Mutations in a nanobody designed against a barstar domain-containing protein

The target was a barstar (barnase inhibitor) domain-containing protein from Bacillales.

Target sequence, possibly a single domain: MIIAILDEHNTAAYYDVIEEVGHNLQALQYEFDRFLSSLEGNHPFRSYTEIVESNGEVIFADYVNTYGPDQLIAWINVEKYNARVAVRIKNTDALKPEAKIYI

Starting nanobody, numbered sequentially along the chain: QLQLVESGGGLVQAGGSMRLSCAASGFSINNFVGWHRQAPGKQRELVAKIINTRTEYDDSVKGRFTISRDNTKNTVYLQMNSLKVEDTAVYYCAAIVIRGADYDEYWGQGTQVTVSS

All structures here were predicted, and the binding outcomes were computed from their interfaces rather than measured.

The first variant, Y103F in the nanobody's CDR3, was predicted to strengthen binding and became the template. Like the tyrosine, the phenylalanine lay against target N77, V78 and R84 and hydrogen-bonded to R84 through its backbone, but it also reached target A83. This patch seemed to suit an aromatic ring better without the polar hydroxyl.

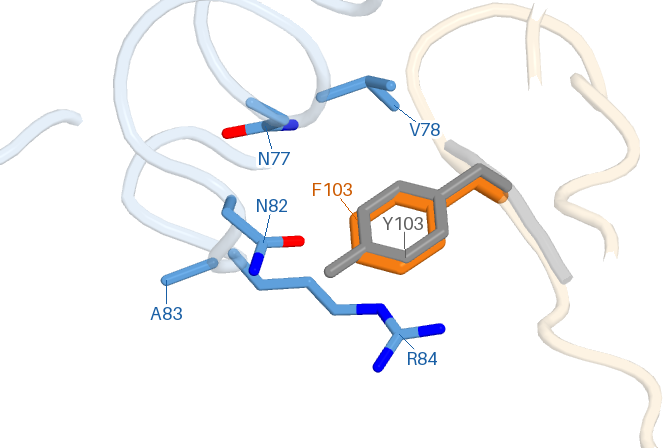
Y103F beside target N77, V78, A83 and R84, with the old side chain in gray, the new one in orange and target residues in blue. The close-ups each come from a single predicted structure, whose polar contacts are dashed; the text goes by what most predictions agree on, which may be fewer bonds.

Combining A101I, D102H and F103L in CDR3 gave a far poorer predicted binder, and the template was kept. In the template, A101 sat against target D70 and I73, D102 formed a salt bridge with target R84, and F103 covered the neighboring patch. The variant could not be placed reliably on the target, and the effects of the three mutations could not be separated.

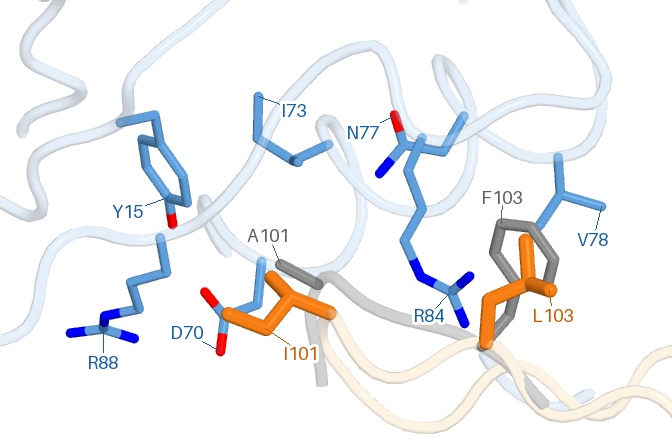
F103L and A101I overlaid on the template's pose, near target D70, I73, N77, V78 and R84.

D102Y alone made the nanobody much less likely to bind, by the model, and was dropped. Tyrosine lacks the negative charge that paired the aspartate with target R84, and no dependable complex emerged. Loss of the salt bridge was a plausible cause, although the ring's bulk could also have contributed.

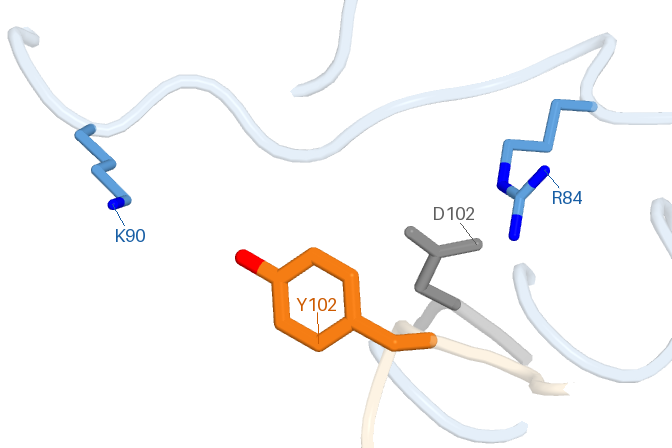
D102Y overlaid on the template's pose, with target R84 and K90.

F32V in CDR1, together with A101D, was predicted to be very damaging and was not kept. The model found no convincing arrangement for the two chains. Valine offered less surface than the ring that had rested on target V78 and E79, while aspartate would have put a negative charge near target D70. Either mutation might have been responsible.

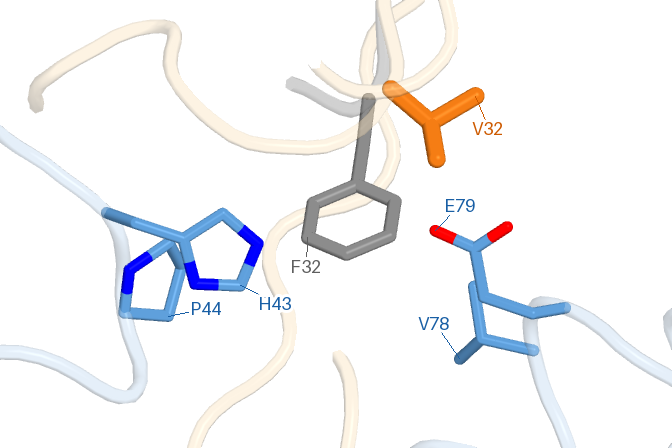
F32V overlaid on the template's pose, near target H43, P44, V78 and E79.

With F32I, predicted binding was about the same, so the template stood. The isoleucine only grazed target V78 and E79, where the phenylalanine had packed. Elsewhere, nanobody N52 gained a hydrogen bond to the backbone of target E40, and nanobody I98 lost contact with target A74. An aromatic ring appeared dispensable at position 32.

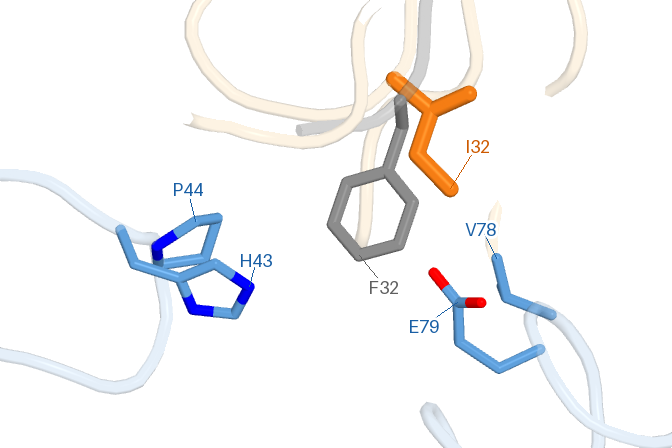
F32I with target H43, P44, V78 and E79.

The D102N variant was expected to be a much weaker binder and was set aside. Asparagine is nearly the size of aspartate but cannot form its salt bridge with target R84, and the nanobody's placement became uncertain. Alongside D102Y, this suggested that the negative charge was what mattered here.

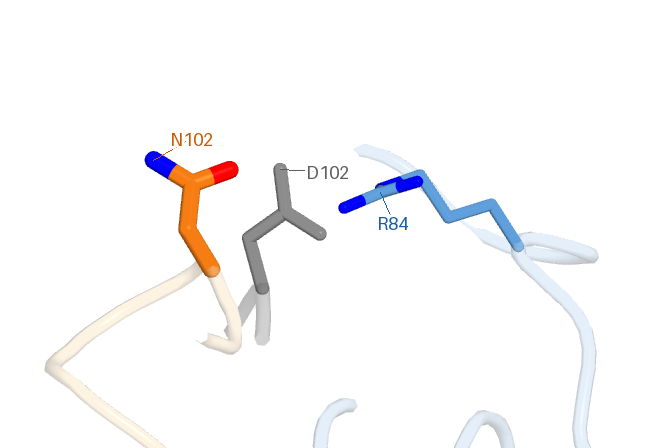
D102N overlaid on the template's pose, beside target R84.

Pairing I96R with F103Y in CDR3 was predicted to weaken binding, and neither was retained. Arginine traded the isoleucine's nonpolar contact with target V78 for a hydrogen bond to target N82, while tyrosine gave up the contact with target A83. Tyrosine had already fared worse than phenylalanine at this position, so the arginine's own effect was unclear.

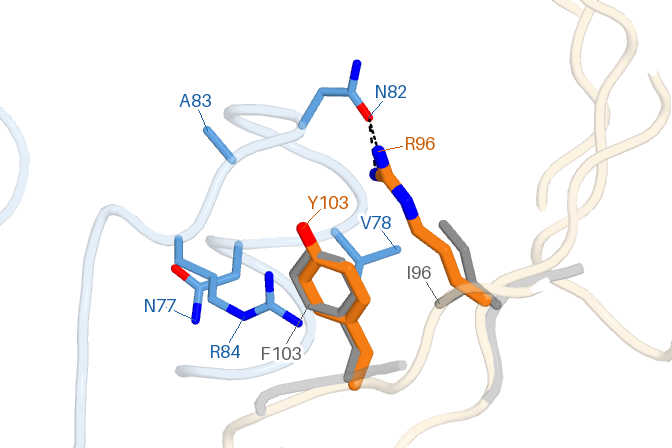
F103Y and I96R among target N77, V78, N82, A83 and R84.

N31T in CDR1 with A101D produced a far poorer predicted binder, leaving the template unchanged. Nanobody N31 had only brushed target H43, whereas A101 had packed against target D70 and I73. The variant had no trustworthy bound structure. Repulsion from target D70 would fit both variants carrying A101D, but that mutation was never tried alone.

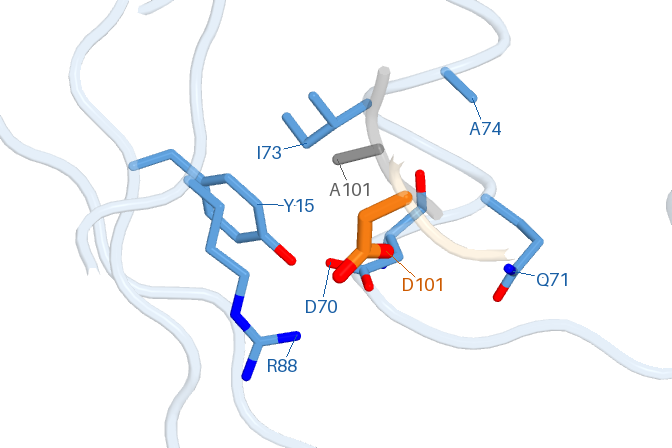
A101D overlaid on the template's pose, near target D70, Q71, I73 and A74.

I29D in CDR1 was predicted to be advantageous and was carried into a new template. The isoleucine had made no consistent contact, and the aspartate touched target N42 only lightly. Other nanobody residues gained contacts: N30 packed against target H43, I51 met target P44, and N52 hydrogen-bonded to the backbone of target N42. The benefit may have been indirect, through better seating of CDR1 and CDR2 on this target loop.

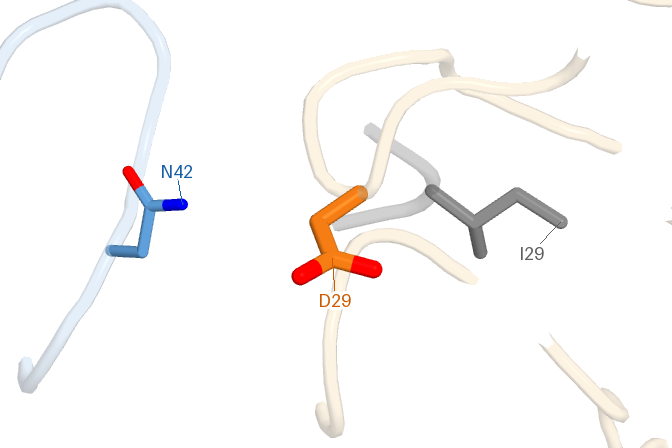
I29D beside target N42.

A variant joining F32I with the CDR2 mutations I51V and N52G was expected to be a stronger binder, and it replaced the template. Position 32 went from packing against target V78 and E79 to skimming P44 and V78. The valine kept its predecessor's contact with target P44 and added H43, while glycine lost the hydrogen bond to the backbone of target N42. Smaller side chains may have let the loops fit better, though no single mutation could be credited.

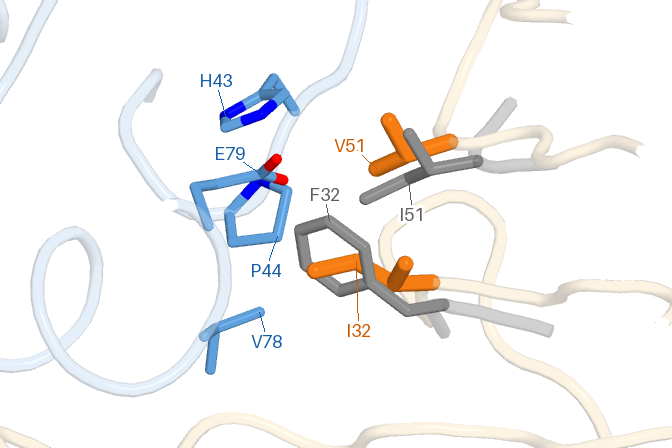
F32I and I51V with target H43, P44, V78 and E79.

I32V with F103P left the nanobody less likely to bind, by the model, and was rejected. The nanobody docked differently: position 32 moved from target P44 and V78 to target F60 and V64, and position 103 left the patch around target R84 for target T49 and I51. Proline lacks both an aromatic ring and a backbone NH, which may have undermined the earlier arrangement, although the valine could have shared the blame.

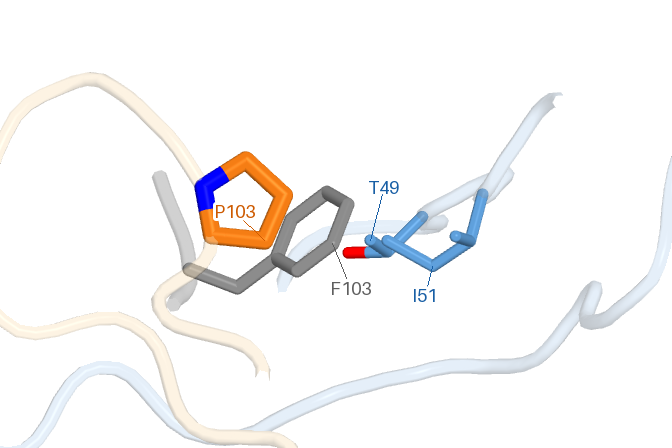
F103P near target T49 and I51, with the template overlaid on the variant's pose.

The CDR1 mutation N30L was predicted to weaken binding greatly and was not adopted. The asparagine had lain against target H43 and P44, but leucine held no lasting contact. Nanobody V51 also lost target P44, which nanobody N31 picked up. A compact polar residue apparently fitted this loop better than a branched hydrophobic one.

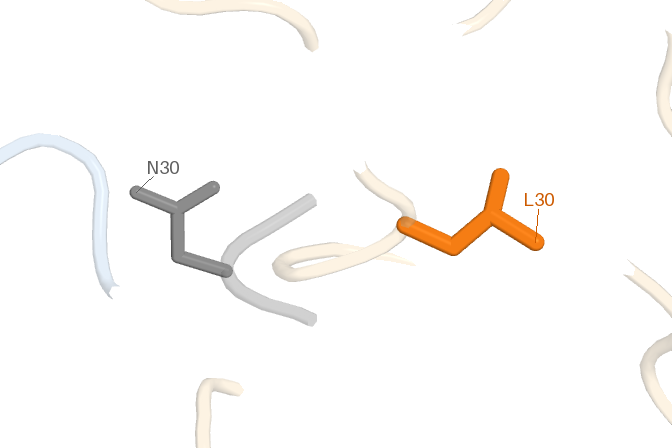
N30L, with the template overlaid on the variant's pose.

A101H in CDR3 gave a much poorer predicted binder, so alanine stayed. Histidine kept the contacts with target D70 and I73 and the backbone hydrogen bond to target N77. It also reached target Y15, V87 and R88, hydrogen-bonding to the R88 backbone. The nanobody shifted, however, suggesting that making room for the larger side chain cost more than the added contacts returned.

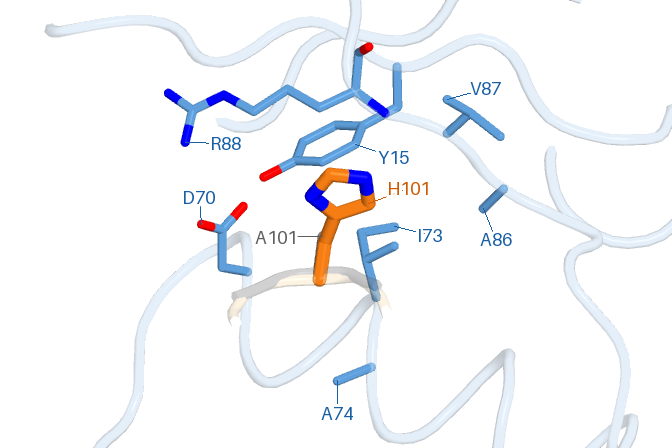
A101H among target Y15, D70, I73, V87 and R88.

G52S in CDR2 was predicted to be tolerated, with little change either way, and the template kept glycine. Where glycine had scarcely met target N42, serine packed against it and hydrogen-bonded to its backbone. A hydrogen bond from this position seemed to count for little, consistent with its earlier loss in the variant carrying N52G.

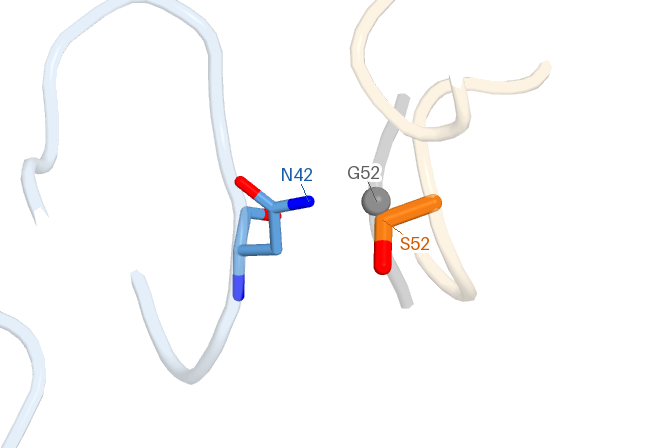
G52S beside target N42.

Together, I98F, G100K and F103Q in CDR3 were predicted to be severely damaging, and they were discarded. In the template, I98 lay on the nonpolar target residues P44, F45 and V78, G100 passed close to target D70 and A74, and F103 covered its usual patch. The model could not settle on a complex for the variant. Added bulk at 98 or 100 and loss of the ring at 103 were all possible causes.

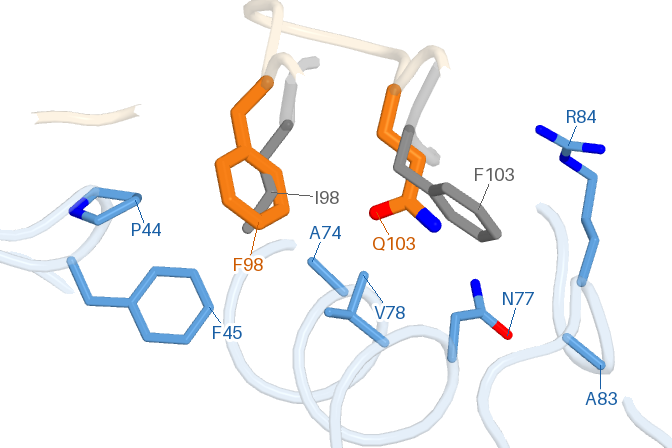
I98F and F103Q overlaid on the template's pose, near target P44, F45, V78 and R84.

R54N in CDR2 with V97I in CDR3 was predicted to strengthen binding, and both were kept. The arginine had made only glancing contact with target F35, S38 and L39, whereas asparagine hydrogen-bonded to the backbone of target E40 and N42. Nanobody D29 gained a hydrogen bond to target N42 and nanobody T53 gained one to the E40 backbone, while nanobody N30 lost target H43. Position 97 had no stable target contact before or after. The contacts pointed toward R54N, but an indirect effect of V97I could not be excluded.

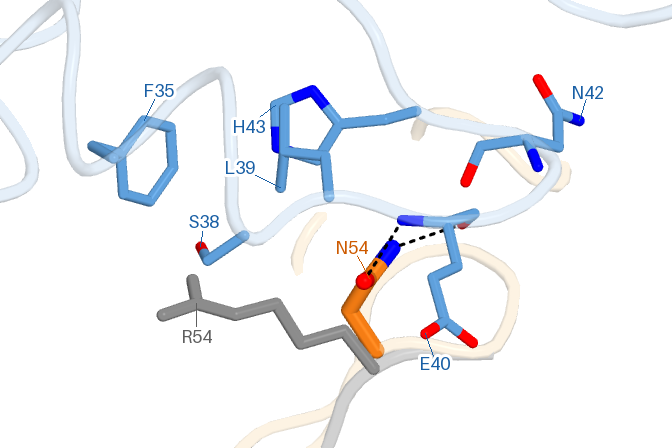
R54N with target F35, S38, L39, E40 and N42.

This variant was the best overall and was expected to be a much stronger binder than the starting nanobody. It carried I29D, F32I, I51V, N52G, R54N, V97I and Y103F.

Final sequence: QLQLVESGGGLVQAGGSMRLSCAASGFSDNNIVGWHRQAPGKQRELVAKIVGTNTEYDDSVKGRFTISRDNTKNTVYLQMNSLKVEDTAVYYCAAIIIRGADFDEYWGQGTQVTVSS

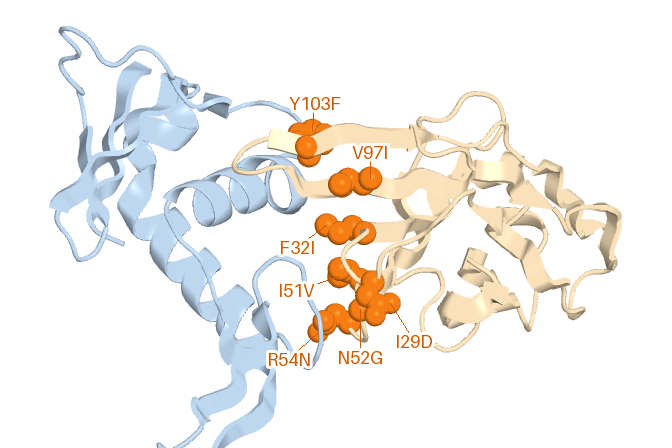
The whole final complex, with the target in pale blue, the nanobody in pale orange and side chains that differ from the start as orange spheres.

Against this target, the predictions favored a CDR3 with a small residue at 101 against target D70 and I73, a negative charge at 102 for target R84, and phenylalanine at 103 over target N77, V78, A83 and R84. Nanobody I96 and I98 supplied nonpolar contacts with target V78, P44 and F45, though neither was mutated alone. Nanobody K49 formed a salt bridge with target E79, close to the like charge of nanobody E56, and both positions went untested.

Along the target loop from E40 to P44, the predictions favored compact nanobody side chains: aspartate at 29, asparagine at 30 and, as parts of combined mutations, valine at 51 and asparagine at 54. Position 32 accepted phenylalanine or isoleucine, and position 52 glycine or serine. The clearest things to avoid, by the model, were neutralizing D102, enlarging A101 and placing leucine at 30. Every variant without an aromatic ring at 103 was also a poorer predicted binder, although each carried other mutations.